# Antibody Fv edits against ribosomal protein uL24

Target, the bacterial large ribosomal subunit protein uL24: MHVKVGDEVQIIKGKDRPQTAEDRKQPSGKVLRVDRRSQRIIVEGKNMVWKHLRKSEANPQGGRVQREAPIPVANVMLWNEKAGKAERIHYKREDGKKVRYFKSTKTALED

Starting Fv, with heavy and light chains each numbered sequentially: VH: QVQLVQSGAEVKKPGSSVKVSCKASGYNITNYNMSWVRQAPGQGLEYLGYIDAYMGITNYNEKFKGRVTITADKSTSTAYMELSSLRSEDTAVYYCARDHDETESEDKDNVWGQGTMVTVSS VL: DVVMTQSPLSLPVTLGQPASISCRSSQSLLEDDGDTYLNWFQQRPGQSPRRLIYKVSDRESGVPDRFSGSGSGTDFTLKISRVEAEDVGVYYCMQDVQLPDTFGQGTKLEIK

Computed backbone of the complex, before any changes:
Amino acid sequence: MHVKVGDEVQIIKGKDRPQTAEDRKQPSGKVLRVDRRSQRIIVEGKNMVWKHLRKSEANPQGGRVQREAPIPVANVMLWNEKAGKAERIHYKREDGKKVRYFKSTKTALED
Amino acid sequence: QVQLVQSGAEVKKPGSSVKVSCKASGYNITNYNMSWVRQAPGQGLEYLGYIDAYMGITNYNEKFKGRVTITADKSTSTAYMELSSLRSEDTAVYYCARDHDETESEDKDNVWGQGTMVTVSS
Amino acid sequence: DVVMTQSPLSLPVTLGQPASISCRSSQSLLEDDGDTYLNWFQQRPGQSPRRLIYKVSDRESGVPDRFSGSGSGTDFTLKISRVEAEDVGVYYCMQDVQLPDTFGQGTKLEIK
């Protein structure tokens, strides 16, 4: 999967996509978790749903909280900070290792 | 030390259910997927499904037609696999396994429990 | 489901000699990230399986370098350069690119 934990992404499909021109100039959020087998990710602050909490010593009243629900990885694109926009990444080999990079700015992403 | 310790052997009648536990130690069970695999006597390995306890995602092998339920309890660091409507062909050793982490973490190794024998006989 | 086909299913080998196990998948195991998600497992008699190789050729921690994996697309090979007595067991290839995960039938390695 081409997206990794810690990447900045923009949501390009679904209800959490940027709705204004101003929002399109910013990333949607940081990737908090990936699941390659289901092709799903968690993006900080996005796709918020209510989750029911059981009563416990840590949460004696129970109730519900909002948490990020999984987003299909196909619904996001990696954020190119140098270009100020979301872009497709490419791969190249450096020192025998596969490296993700943005072709437009020739900048590598951290792995 | 990362370790997965499973519950003991069980003998079950056809039509009943079994719930196998898998207690994880040495890591946080929300950080890695947990898979369940079985092996009938003298046979190969067969995948049942997995849970991502962080995302709340489960995925099951369709072969079992909704007879498998996989859960996790974060407070006890324990995963569970329940197989219902047991048949004689469900006689097998059932394994839990922590999936490999492809995210370049220091602790990316695949780890297996010791296995739990489930015998289904009348 | 992706079908994984191993050959041979039984592999008697003289101690100290090389061994080679073939695995074929019914479809490509290449993901859009350019990696191929083919794994090899070893199960010694009476033990749980353990992973030897992931991503075709990467060794798991503590796996001796006499074990090597190769292949691409749909054709893969596990090689043991010099078989030792501790290598007796059953070897499985496995794909985890398309759910459900699927295993080969297993190859039983024996010392003859």

All structures and binding effects described here were computed, and none was measured.

## Heavy Y54E, M55G; light D33G, Y37R

Heavy Y54E and M55G with light D33G and Y37R were predicted to make the Fv bind far worse than the starting design, the initial baseline. The variant could not be placed reliably on the target. Heavy Met55 had lain across a target patch including Ile41, Ile42 and Pro70, with heavy Tyr54 against target Arg33 and Ile42. Light Asp33 had held target Met1, and light Tyr37 had rested against target Arg36. Lost packing and a new positive charge near that arginine were plausible causes.

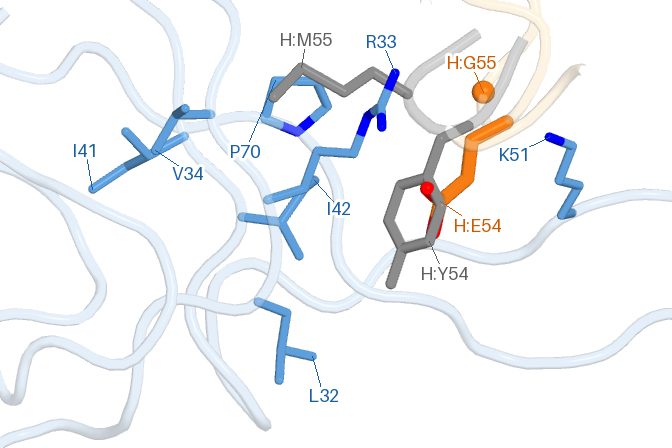
Heavy M55G and Y54E, laid onto the earlier pose, near target Arg33, Ile42 and Pro70, with old side chains gray, new ones orange and target residues blue. Each close-up shows one of several predicted models, with close polar atoms joined by dashes; the text follows the consensus of the predictions, so the two can differ.

## Light D101P

Against the target, the light D101P variant was predicted to perform better than the baseline, and it was carried forward. Light Asp101 had formed a salt bridge with target Arg37, which proline only grazed. Light Asp96 picked up a bridge to that arginine, while heavy Asp101 replaced heavy Glu102 as a partner of target Arg36. The removed acid may have been redundant among so many carboxylates.

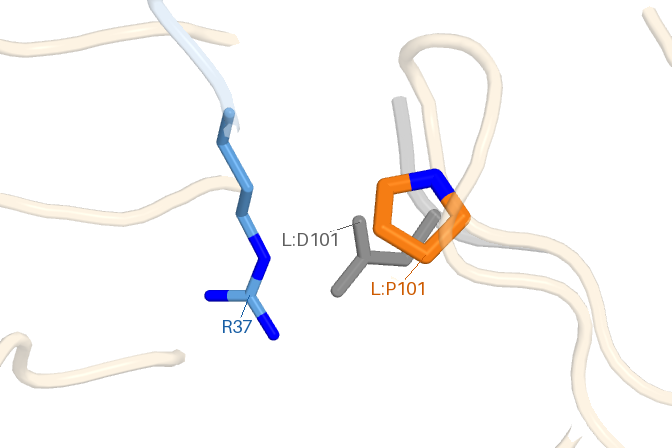
Light D101P beside target Arg37.

## Light G34E

After light G34E, predicted binding fell below the baseline. Glycine had only brushed target Lys98, whereas glutamate lay against target Met1 and hydrogen-bonded to its backbone. Light Asp33 lost those same contacts, and light Glu31 lost its salt bridge with target Arg36. The new acid seemed to compete with its neighbor for one site.

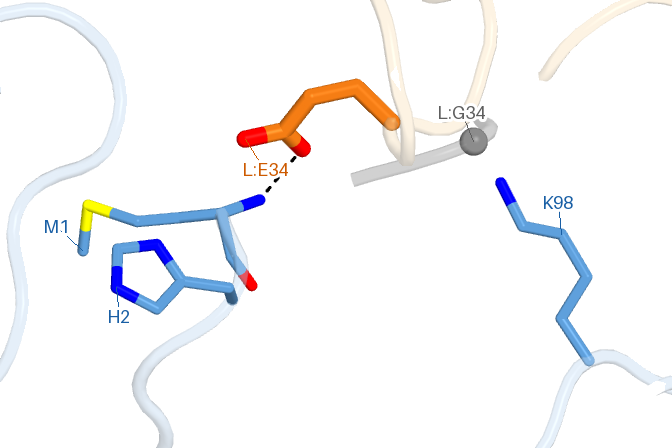
Light G34E with target Met1, His2 and Lys98.

## Heavy N31Y, Y32Q, Y50Q; light D32Y

With heavy N31Y, Y32Q and Y50Q plus light D32Y, modelled recognition was far poorer than in the baseline, and no dependable pose emerged. Heavy Tyr50 had hydrogen-bonded to target Asp35 and the Ser38 backbone while packing against Asp35 and Arg37. The other three positions had made little contact, so losing this ring was the likeliest cause, though it was not tested alone.

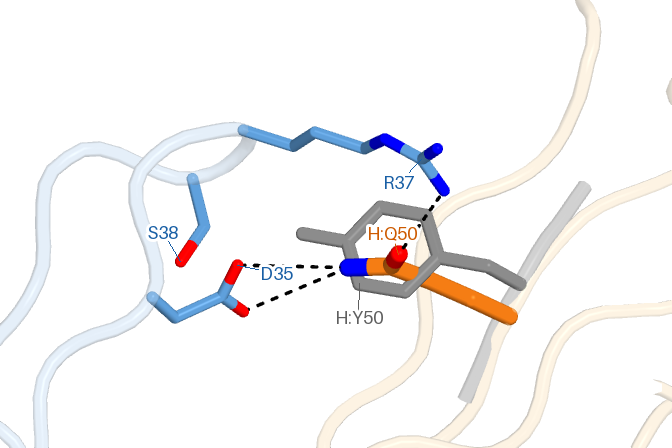
Heavy Y50Q with target Asp35, Arg37 and Ser38.

## Heavy N31K, D99L, E104Y; light V97L

Heavy N31K, D99L and E104Y with light V97L were predicted to make the Fv bind better, and all four entered the baseline. Heavy Lys31 made a backbone hydrogen bond to target Arg33. At heavy position 99, a salt bridge with target Arg37 gave way to a backbone hydrogen bond. Heavy Glu104 had packed against target Val5, while the tyrosine only skimmed target Asp111, and light position 97 stayed marginal. Heavy Ser35 and Tyr47 also lost bonds to target Arg37, so the contacts did not readily explain the gain.

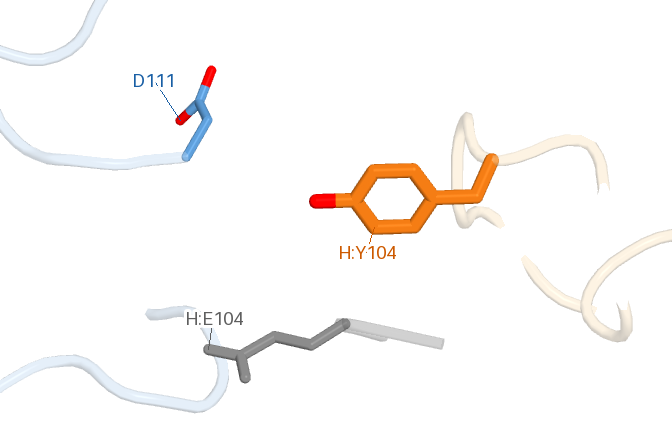
Heavy E104Y near target Asp111, with the old binder laid onto the new pose.

## Heavy T30W, N33Q; light D33I, D96W

The variant with heavy T30W and N33Q plus light D33I and D96W was predicted to perform far worse than the baseline. Both heavy positions kept their hydrogen bonds, and heavy Gln33 added one to target Arg37. Light Trp96 lay against that arginine but gave up the salt bridges with target Arg36 and Arg37. Light Ile33 exchanged contacts with target Met1 and Lys98 for packing against Tyr91. Nonpolar contact appeared to be a poor substitute for these two acids.

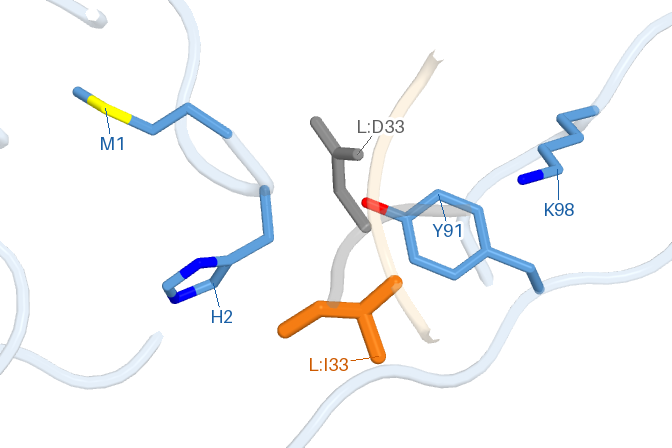
Light D33I with target Met1, Tyr91 and Lys98.

## Heavy K31A, L99D; light E31D, D96T

After heavy K31A and L99D with light E31D and D96T, computed binding was far below the baseline. Heavy Asp99 restored a salt bridge with target Arg37, and light Asp31 still reached target Met1, but heavy Ala31 lost the bond to target Arg33. Light Thr96 hydrogen-bonded to target Arg36 and touched Arg37 without balancing either charge, which may have cost more than the restored bridge returned.

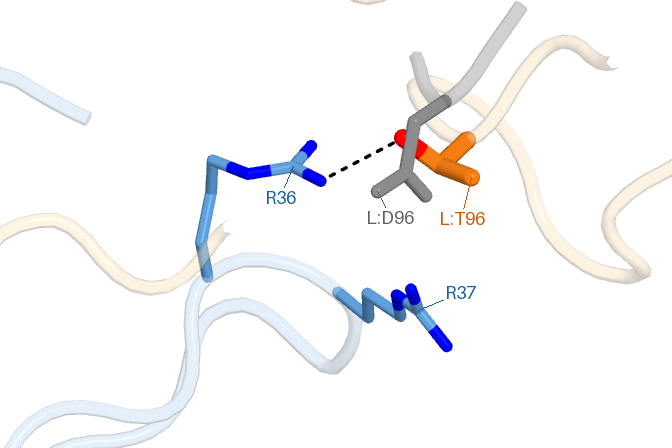
Light D96T with target Arg36 and Arg37.

## Heavy Y32A, L99E; light D96W, P101E

With heavy Y32A and L99E plus light D96W and P101E, predicted recognition was poorer than in the baseline. Both new glutamates formed salt bridges with target Arg37, and heavy position 32 remained peripheral. Target Arg36, however, lost its bridges from light Asp96 and heavy Asp101. Extra charge on one arginine apparently did not make up for neglecting the other.

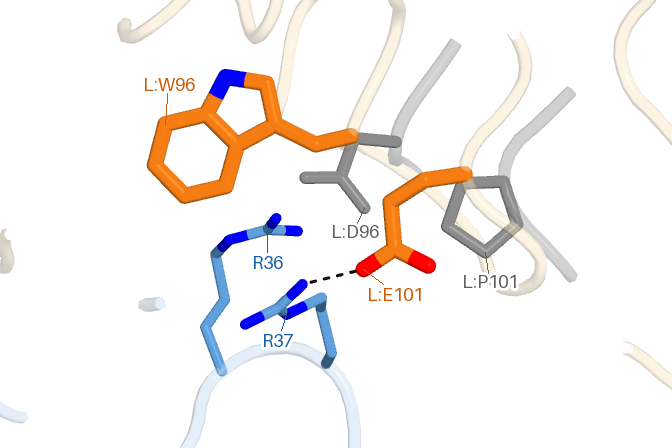
Light D96W and P101E with target Arg36 and Arg37.

## Heavy Y54T; light D33S, G34F, L99F

Heavy Y54T with light D33S, G34F and L99F was predicted to make binding far worse than the baseline. The pose was too uncertain to assign new contacts. The edits removed the ring lying on target Arg33 and Ile42 and the acid holding target Met1, and they added bulk near target Lys98 and Arg37. Any of these could have contributed.

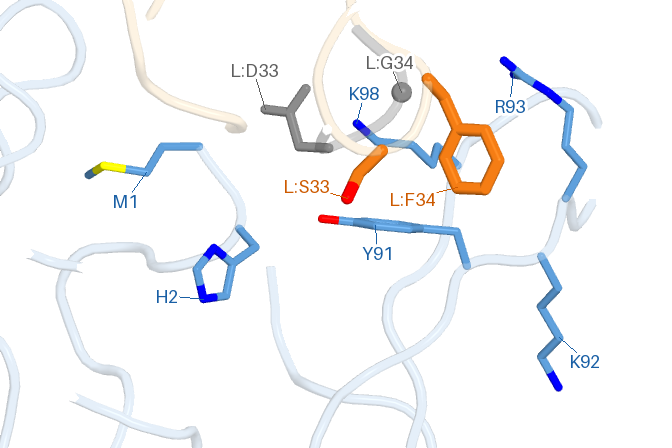
Light D33S and G34F, laid onto the earlier pose, near target Met1, Tyr91 and Lys98.

## Heavy M55I, D101N; light Y37H, L99Y

The variant with heavy M55I and D101N plus light Y37H and L99Y was predicted to perform far worse than the baseline, and its placement was unresolved. Heavy Asp101 had bridged to target Arg36, light Tyr37 had packed against it, and light Leu99 had lain against target Arg37. Besides disturbing these partners, the edits replaced flexible heavy Met55 with a branched side chain that may have fitted its broad patch poorly.

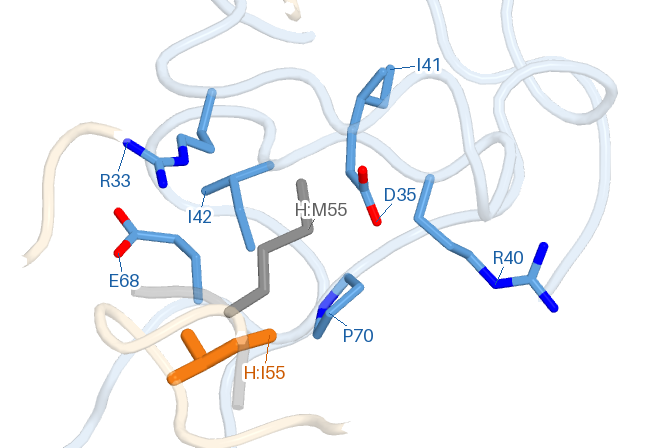
Heavy M55I, laid onto the earlier pose, near target Arg40, Ile41, Ile42 and Pro70.

## Light G34E, revisited

After light G34E was applied to the current baseline, predicted binding was reduced. Replacing the barely engaged glycine brought a bond to the target Met1 backbone and packing against target Arg36. Light Glu31 and Asp33 both lost their side-chain bonds to that backbone, although the latter gained a main-chain one. This again suggested competition for the site.

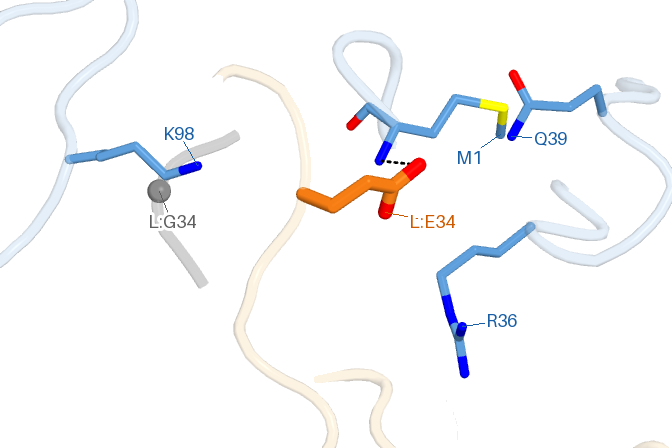
Light G34E near target Met1, Arg36 and Lys98, with the old binder laid onto the new pose.

## Heavy Y54W, M55W, I57V; light L99Q

With heavy Y54W, M55W and I57V plus light L99Q, modelled recognition was far poorer than in the baseline. Heavy Trp54 and light Gln99 kept their predecessors' packing. Heavy Trp55 left most of the methionine's patch for target Val49, Lys51 and Arg67 through Pro70, and the shorter heavy Val57 lost hold of target Ser38, Arg40 and Pro70. Tryptophan was probably too large to sit where methionine had.

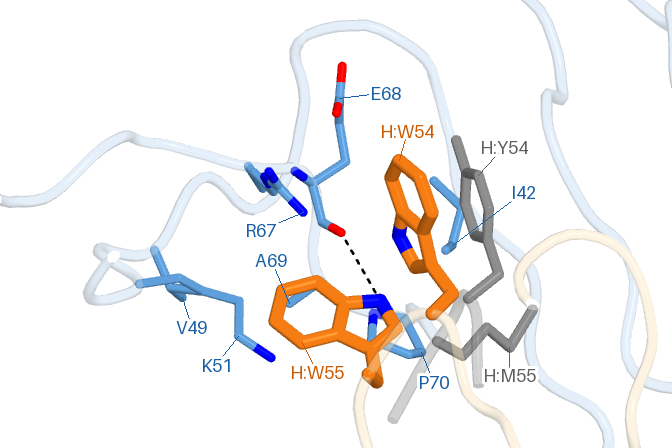
Heavy M55W and Y54W with target Ile42, Lys51, Arg67 and Pro70.

## Heavy K31E, N33S, H100D; light G34E

Heavy K31E, N33S and H100D with light G34E left predicted binding about the same, and the baseline was kept. Heavy Glu31 retained the backbone bond to target Arg33 despite the charge reversal. Heavy Ser33 lost the bond to target Asp35, and heavy position 100 still had no stable contact. Light Glu34 again displaced its neighbors' side-chain bonds to target Met1 but also bonded to target Gln39. That bond or the heavy edits may have offset its earlier cost.

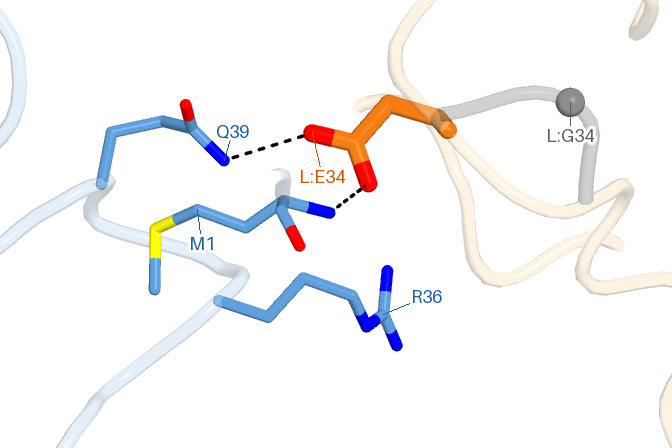
Light G34E near target Met1, Arg36 and Gln39, with the old binder laid onto the new pose.

## Heavy N28S, N33S, E102L; light D32S

The variant with heavy N28S, N33S and E102L plus light D32S was predicted to perform better, and it became the baseline. Heavy Ser33 hydrogen-bonded to target Arg37, where asparagine had bonded to target Asp35. The other three positions made little or no contact before or after. The new bond or the removal of two unpaired acids may have helped, but no edit was isolated.

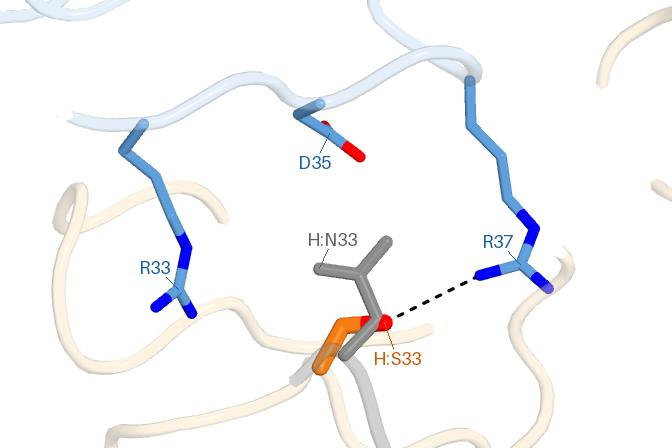
Heavy N33S with target Arg33, Asp35 and Arg37.

## Heavy Y50F, Y54R, L99F; light L99P

After heavy Y50F, Y54R and L99F with light L99P, computed binding dropped far below the baseline, with no trustworthy pose. Heavy Phe50 lacked the hydroxyl for bonding to target Asp35, and heavy Arg54 put a positive charge where tyrosine had met target Arg33. Both replaced leucines had contacted target Arg37. Repulsion and disruption around that arginine were both plausible.

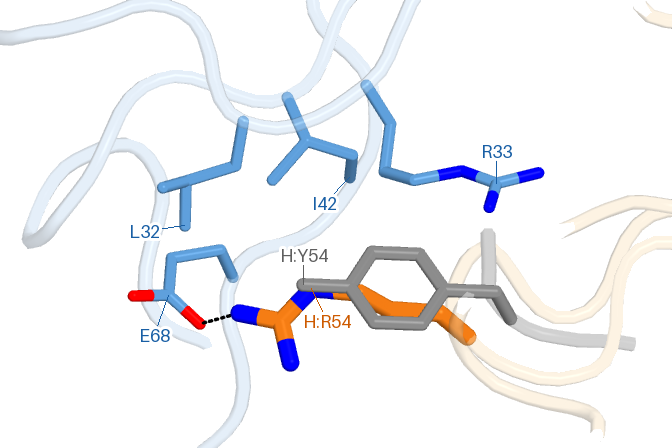
Heavy Y54R with target Arg33, Ile42 and Glu68.

## Heavy T30S, M55Q, I57M; light S32N

With heavy T30S, M55Q and I57M plus light S32N, predicted recognition was far poorer than in the baseline. Heavy Ser30 and light Asn32 behaved like their predecessors. Heavy Gln55 gained a backbone bond to target Lys51 but kept only target Ile42 from the methionine's patch, and heavy Met57 lost target Arg40 and Pro70. Lost hydrophobic packing seemed the main cost.

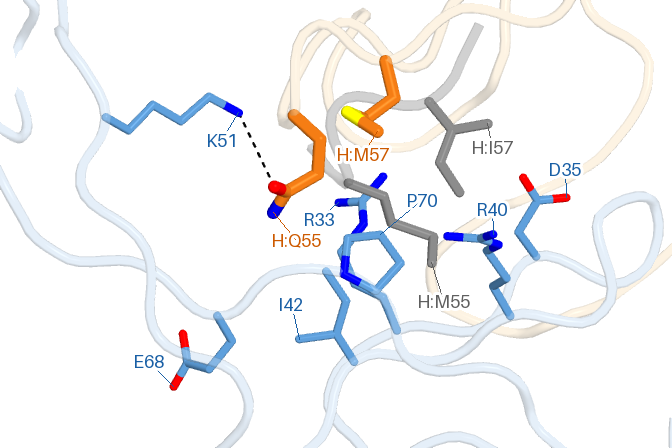
Heavy M55Q and I57M with target Arg40, Ile42, Lys51 and Pro70.

## Light G34R

Light G34R was predicted to make the Fv bind worse than the baseline. Where glycine had merely grazed target Lys98, arginine brought a like charge close to target Arg36, and light Glu31 and Asp33 lost their bonds to the target Met1 backbone. Since glutamate had also disrupted this site, side-chain bulk probably mattered as well as charge.

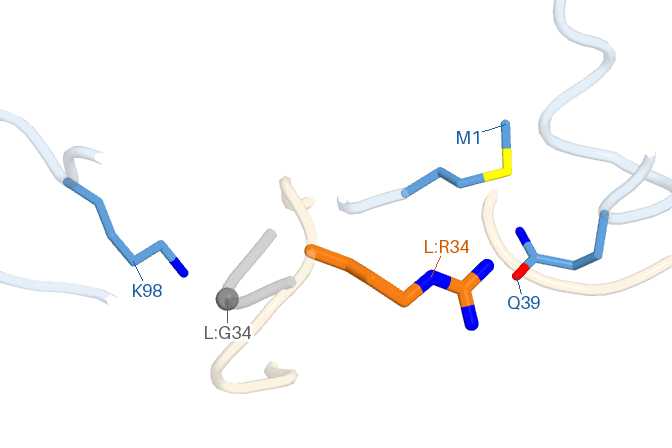
Light G34R with target Met1, Gln39 and Lys98.

## The resulting design

The best design overall carried heavy N28S, N31K, N33S, D99L, E102L and E104Y with light D32S, V97L and D101P. It was predicted to bind far better than the start, with a confidently modelled interface.

Its sequence: VH: QVQLVQSGAEVKKPGSSVKVSCKASGYSITKYSMSWVRQAPGQGLEYLGYIDAYMGITNYNEKFKGRVTITADKSTSTAYMELSSLRSEDTAVYYCARLHDLTYSEDKDNVWGQGTMVTVSS VL: DVVMTQSPLSLPVTLGQPASISCRSSQSLLESDGDTYLNWFQQRPGQSPRRLIYKVSDRESGVPDRFSGSGSGTDFTLKISRVEAEDVGVYYCMQDLQLPPTFGQGTKLEIK

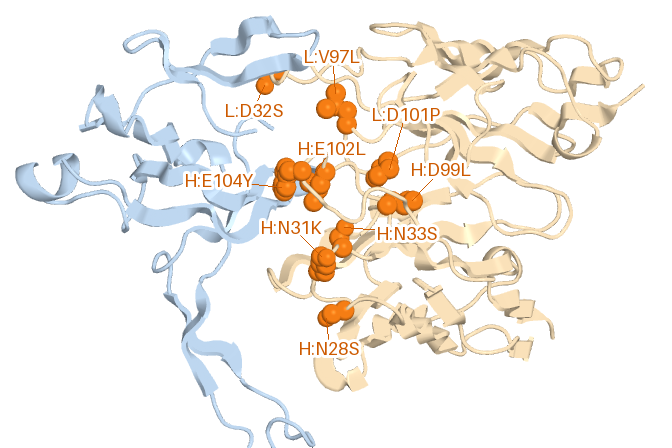
The whole final complex, with the target pale blue, the binder pale orange and side chains that differ from the start as orange spheres.

## What the predictions favored

The predictions favored well-placed acids around target Arg36 and Arg37, with light Asp96 bridging both and heavy Asp101 bridging the first. Light Tyr37, light Leu99 and heavy Tyr50 supplied aromatic or aliphatic packing against these arginines, and the last also bonded to target Asp35. Additional acid was not generally rewarded, as every improvement removed at least one.

The patch around target Ile42 and Pro70 appeared to suit a flexible, unbranched hydrophobic side chain, heavy Met55, flanked by heavy Tyr54 and Ile57. Target Arg33 took a salt bridge from heavy Asp52 and backbone bonds from heavy positions 30 and 31. Acidic light Glu31, Asp33 and Asp35 held target Met1 and Lys98, with glycine preferred at light position 34.

The predictions argued against adding a large charged side chain at that glycine, removing the charge of light Asp33 or Asp96, or replacing the packing residues. Only light D101P, G34E and G34R were tested alone, so the other preferences were inferred from contacts and combined edits.